# Mutating a minibinder against a GntR family transcriptional regulator

The target was a bacterial GntR family transcriptional regulator.

Target sequence: MAALDSKSVQEIVEIRAALETLALTFAAPRLNAACFERIERALVAGDQAQTMTEWEQANRTFHRELVAPCAMPRLLSMLDDLQLANSRIIFSATRSAGWRPGSSLAHWKIFDALKKREFGKATTLLQAHIRGLERATGTGEADH

Starting binder: SMKRLIQRLKDDKGNEYELETYLEDDKIYVIFRNLNSGKEKSKEYDIEKDAEDIVYDVRKLMISQIGNLSLKTSYKIFKIANGLLDFIESLEQ

All structures and binding outcomes here were computed, and none was measured.

## Round 1: Y75F/K79M

The binder bearing Y75F/K79M was predicted to bind far more weakly than its parent, the starting design. Y75, on the binder's second helix, had rested against target W108 and F111 and hydrogen-bonded to target D112, while K79 had no regular partner. The variant could not be placed reliably on the target. Losing the tyrosine hydroxyl may have mattered, but so may losing a positive charge near D112.

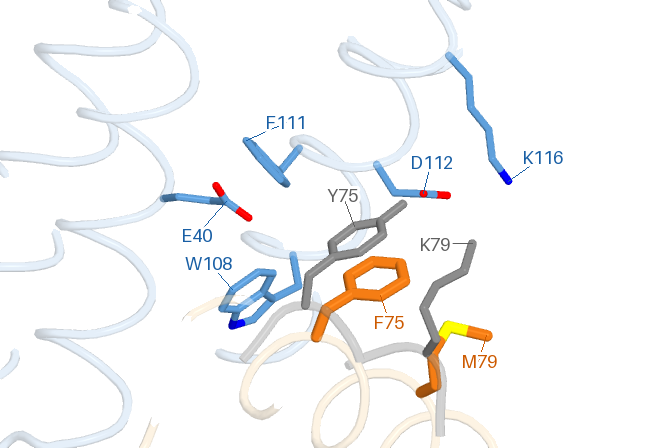
Y75F/K79M near target W108, F111, D112 and K116, with old side chains in gray, new ones in orange and target residues in blue. Dashes in these pictures mark polar contacts in a single prediction; the text counts only contacts that most of the models share.

## Round 2: Y75T

In terms of predicted binding, Y75T was a large step backward, again leaving no dependable model of the complex. This time the loss belonged to position 75 alone. Threonine has a hydroxyl, but is probably too short to reach target D112 or cover W108 and F111.

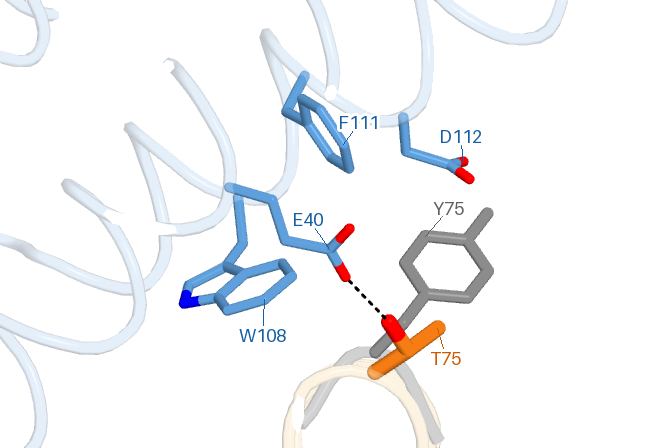
Y75T beside target W108, F111 and D112.

## Round 3: R59W

With R59W in place, modelled binding was weaker than for the parent. R59, on the first helix, had formed a salt bridge with target D47. Tryptophan lay against D47, S104, L105 and W108, but the broader contact did not pay off, perhaps because it set a bulky, uncharged ring against a carboxylate.

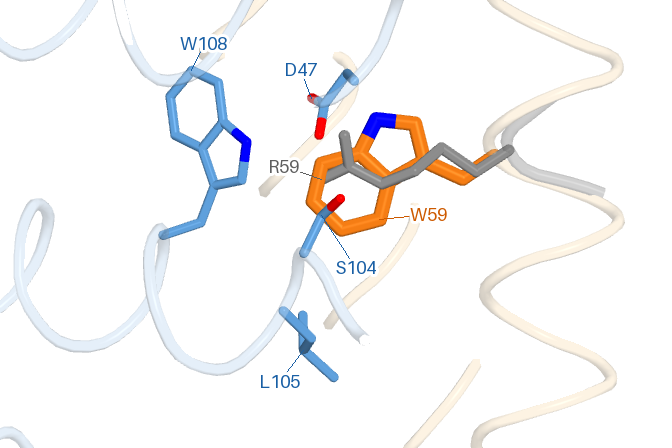
R59W among target D47, S104, L105 and W108.

## Round 4: E52P/G67M/N82K

For the E52P/G67M/N82K variant, predicted affinity fell sharply, and no convincing pose emerged. All three positions had been peripheral: E52 grazed target S103, the loop residue G67 grazed Q48, and N82 grazed L105 and K109. Proline in a helix, a stiffer loop or a lysine beside target K109 could each have been responsible.

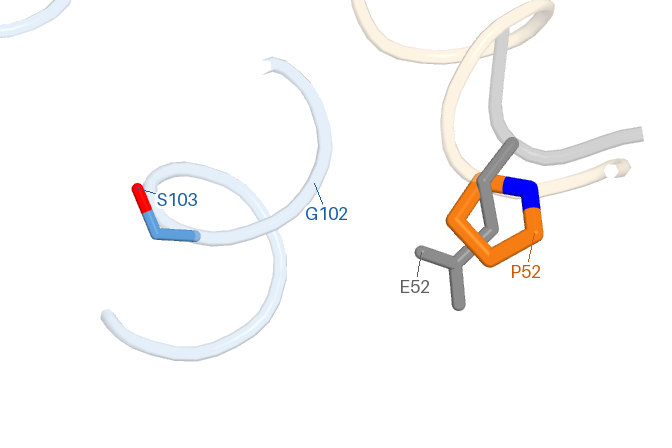
E52P near target G102 and S103.

## Round 5: S90A

Introduced into the binder, S90A left the computed affinity about the same. Neither serine nor alanine at this second-helix position made lasting contact with the target, and the starting design remained the parent.

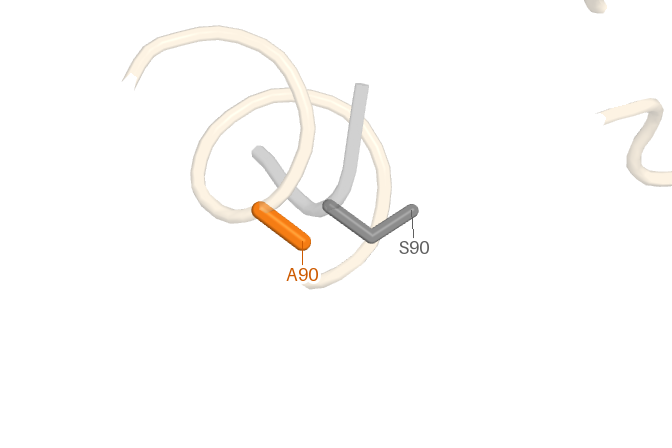
S90A, with no target residue close enough to be drawn.

## Round 6: L71R/F78Y

The binder bearing L71R/F78Y was predicted to hold the target better than the parent. L71, on the second helix, had leaned on target E40 and R41, a charged setting for leucine. Arginine formed salt bridges with target E37 and E40 and lay against V44, although it also came near the like charge of R41. Y78 kept the phenylalanine's contacts with target L105, W108, K109 and D112. The new ion pairs were the likelier explanation, though neither mutation was tested alone. This variant became the parent.

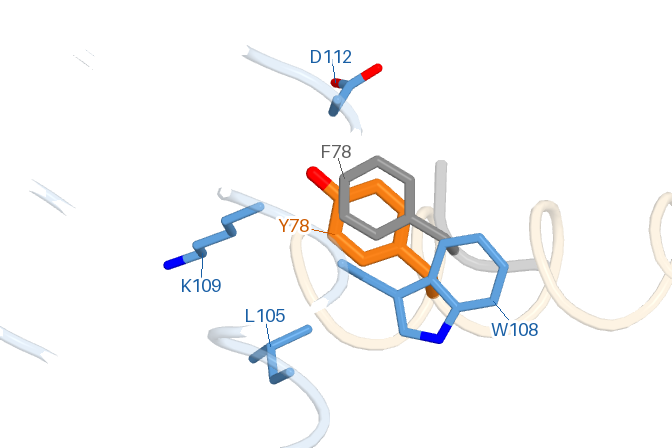
F78Y against target L105, W108, K109 and D112.

## Round 7: R71K

In terms of predicted binding, R71K was neither a gain nor a loss. Lysine kept the packing and the bridge to target E37, giving up both the E40 bridge and the close approach to R41. Binder N68 also gained a hydrogen bond to target Q48. Either long cation seemed to suit this acidic patch, and the parent kept its arginine.

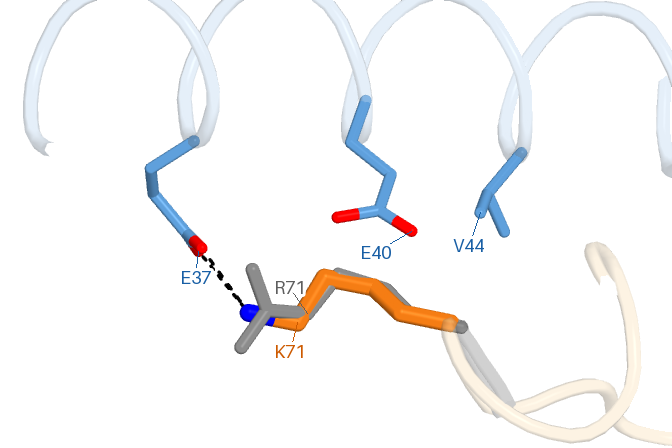
R71K beside target E37, E40 and V44.

## Round 8: Y56W/S74L/Y78F

With Y56W/S74L/Y78F in place, computed binding was much weaker, and the binder had no trustworthy placement. In the parent, Y56 on the first helix met target R100, while S74 and Y78 both touched target W108. Y78F merely restored the starting residue, so suspicion fell on the two enlargements. Leucine may have crowded W108, but its effect could not be separated from that of Y56W.

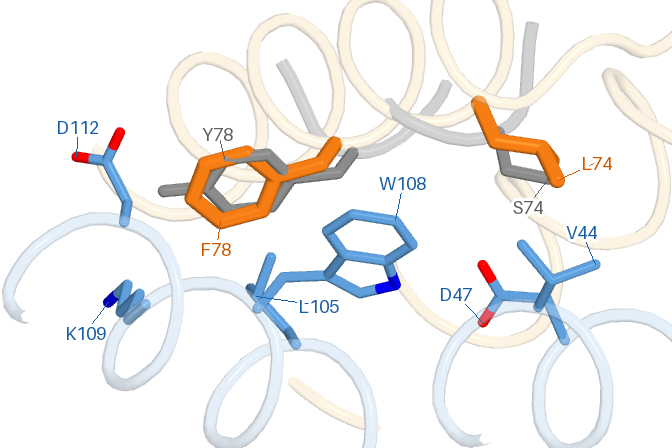
Y78F and S74L near target D47, L105, W108 and K109.

## Round 9: Y56D

For the Y56D variant, predicted affinity held steady. Aspartate only brushed target S103, S104 and L105, and both the tyrosine's contact with target R100 and binder D53's salt bridge to it disappeared. Those interactions with the target's loop therefore looked dispensable. The mutation was not kept.

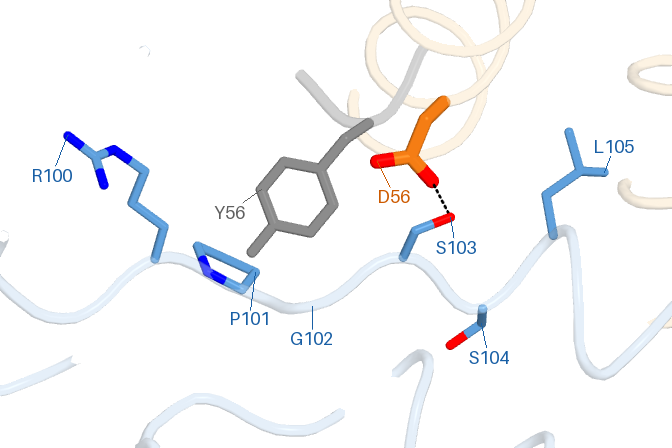
Y56D alongside target residues R100 to L105.

## Round 10: S74A

Introduced into the binder, S74A improved the predicted affinity. Alanine sat against target W108 just as serine had, so the contacts alone did not explain the gain. A methyl group plausibly suits an indole face better than a hydroxyl does, and alanine also favors a helix. S74A joined L71R/F78Y in the parent.

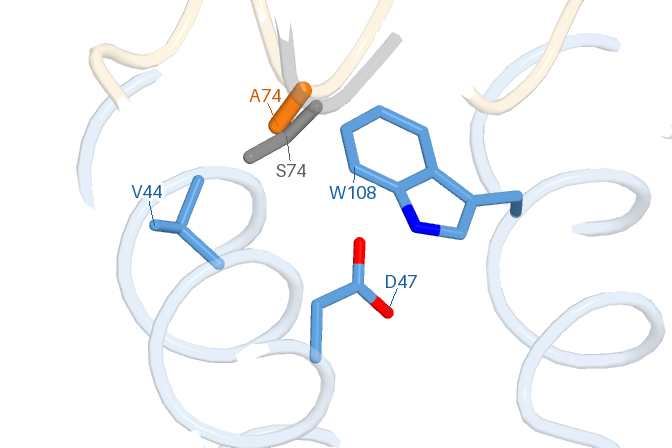
S74A near target V44, D47 and W108.

## Round 11: V55L/R59Q/L69K

The binder bearing V55L/R59Q/L69K was predicted to bind less well than the parent. Q59 still hydrogen-bonded to target S104, including its backbone, but lost the salt bridge to D47. L55 remained marginal, skimming target S103 and L105, and the loop residue K69 met target Q48 as leucine had. New contacts from binder E52 and Y56 to target S103 did not rescue the variant, and no single mutation could be blamed.

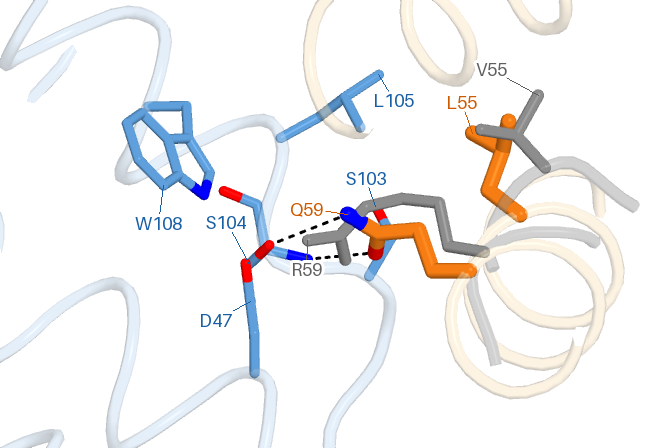
R59Q and V55L near target D47, S103, S104 and L105.

## Round 12: Y78Q/L85F

In terms of predicted binding, Y78Q/L85F was a major setback, with no credible bound arrangement. Y78 had spanned target L105, W108, K109 and D112, hydrogen-bonding to the last, whereas L85 had only skirted L105 and K109. Removing the ring from so central a position seemed the likelier cause, though added bulk at 85 could have contributed.

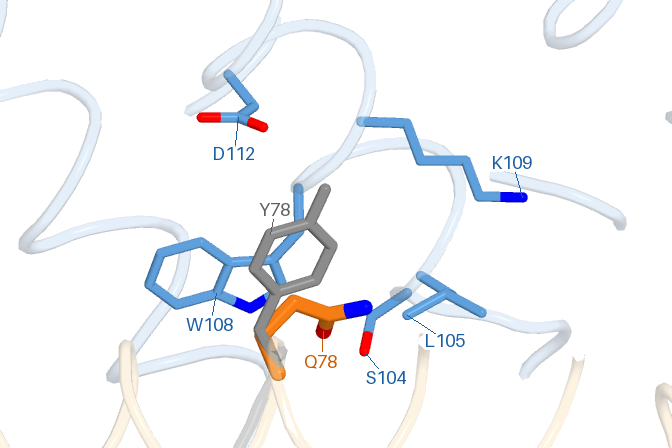
Y78Q laid onto the earlier design's pose, near target L105, W108, K109 and D112.

## Round 13: Y56E/R59H/Y78F

With Y56E/R59H/Y78F in place, predicted binding was stronger than for the parent. Position 56 shifted from target R100 and G102 to S103, and binder D53 lost its bridge to R100. H59 gave up the arginine's bonds to target D47 and S104 and settled against L105, which binder V55 now also engaged. F78 still covered target W108, K109 and D112, but lost the L105 contact and the hydrogen bond.

Closer packing of the first helix around L105 may have outweighed the lost polar bonds, although the credit could not be divided. The D47 salt bridge, at least, appeared replaceable. All three mutations were carried forward.

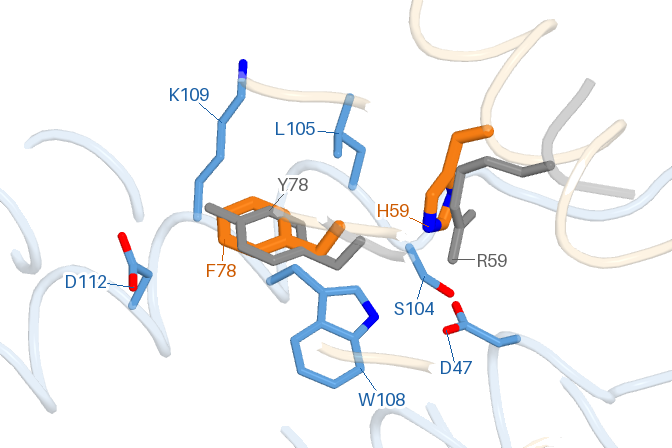
Y78F and R59H near target D47, L105, W108 and D112.

## Round 14: E16T/I63V/L69Y

For the E16T/I63V/L69Y variant, computed affinity declined. Position 16, on a binder strand, had no regular target contact before or after, and V63 on the first helix touched target D47 as isoleucine had. L69 had reached both target V44 and Q48, but tyrosine kept only Q48. Binder R71 also left V44 and pressed against target R41, while Y75 added packing with target D112. The uncovering of V44 was a possible cause.

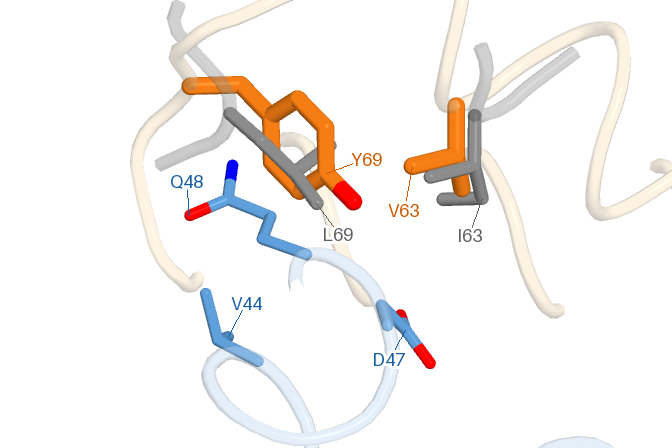
L69Y and I63V beside target V44, D47 and Q48.

## Round 15: E44V/I63V/L69Y

Introduced into the binder, E44V/I63V/L69Y lowered the predicted affinity. The binder's position 44, also on a strand, did not engage the target with either residue. Again V63 kept target D47, Y69 lost target V44, and R71 moved against target R41. That pointed to the two mutations shared with the previous round.

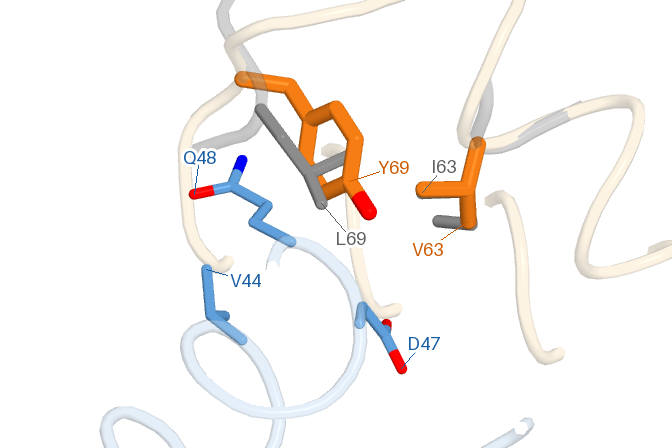
L69Y and I63V near target V44, D47 and Q48.

## Round 16: I63V/L69Y

The binder bearing I63V/L69Y was expected to bind more weakly than the parent, so no strand mutation was needed for the decline. V63 still met target D47, and Y69 again missed V44. Binder G67 gained a backbone hydrogen bond to target Q48, and K79 drew away from the like charge of target K116, but neither made up the difference.

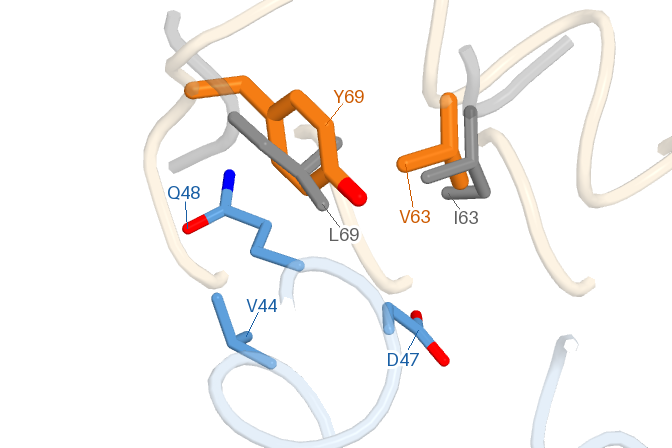
L69Y and I63V with target V44, D47 and Q48.

## Round 17: R71L/A81G/L85I

In terms of modelled binding, R71L/A81G/L85I fell far behind the parent and gave no reliable complex. R71 had bridged to target E40 and covered V44, A81 had rested on L105, and L85 had just reached K109. The starting design had managed with leucine at 71, so the lost charge was probably not the whole story. Glycine at 81 removed a contacting methyl group and may have loosened the second helix.

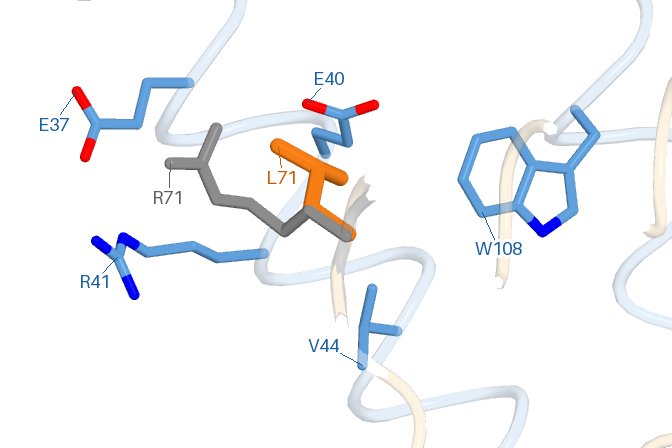
R71L laid onto the earlier design's pose, near target E37, E40, R41 and V44.

## Round 18: L69Y

With L69Y alone in place, predicted binding was weaker than for the parent. Tyrosine kept target Q48 but lost V44, and binder R71 traded V44 for target R41, while Y75 gained packing with D112. L69Y was thus sufficient for a decline, leaving no clear case against I63V. Leucine's branched tip probably fits the target's valine better than a flat ring does.

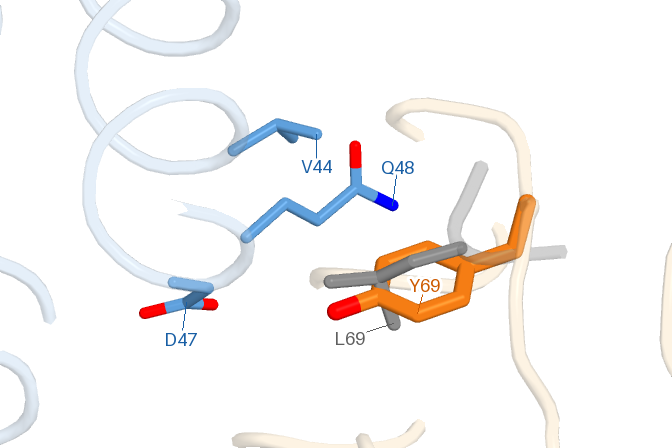
L69Y beside target V44, D47 and Q48.

## Round 19: E56K/R71V/F78D

For the E56K/R71V/F78D variant, predicted affinity dropped steeply, and no pose could be trusted. The mutations reversed the charge beside target S103, removed the salt bridge to target E40, and replaced the ring against target W108 with a carboxylate near D112. Each could have hurt, and their effects were not separable.

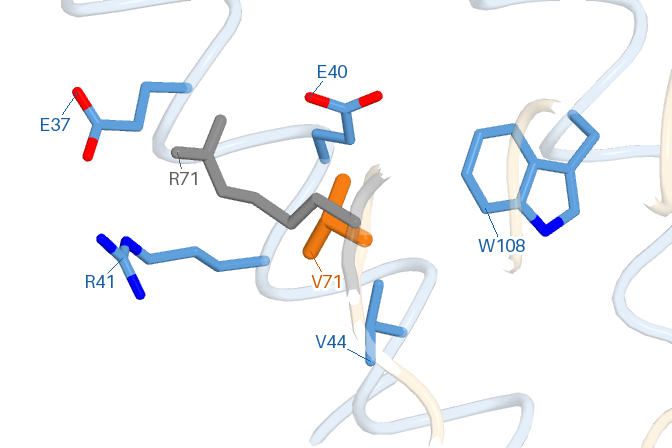
R71V laid onto the earlier design's pose, near target E37, E40, R41 and V44.

## The final design

The best design came from round 13 and differed from the start by Y56E/R59H/L71R/S74A, position 78 having returned to phenylalanine. It was predicted to bind far better than the starting binder, with a confidently modelled interface.

Final sequence: SMKRLIQRLKDDKGNEYELETYLEDDKIYVIFRNLNSGKEKSKEYDIEKDAEDIVEDVHKLMISQIGNLSRKTAYKIFKIANGLLDFIESLEQ

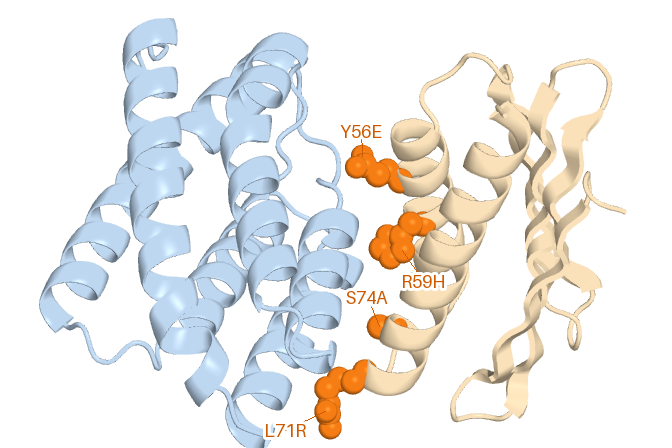
The final complex, with the target in pale blue, the binder in pale orange and side chains that differ from the start as orange spheres.

## What this target wants from a binder

The predictions favor a second helix built around target W108, with a small alanine at binder position 74, tyrosine at 75 reaching target F111 and D112, and phenylalanine or tyrosine at 78. They also favor arginine or lysine at 71, facing target E37 and E40, and leucine at 69 against target V44.

In the final model, binder V55, H59 and A81 surrounded target L105, and I63 met D47. Around the edges, binder E52 paired with target K109, K79 paired with D112, and K60 hydrogen-bonded to the backbone of P101. Position 56 tolerated acidic residues, and contact with target R100 appeared unnecessary.

The clearest things to avoid, each predicted to hurt on its own, are threonine at 75, tryptophan at 59 and tyrosine at 69. A non-aromatic residue at 78, bulk at 74, proline at 52 and glycine at 81 also look risky, though they appeared only in combination with other mutations.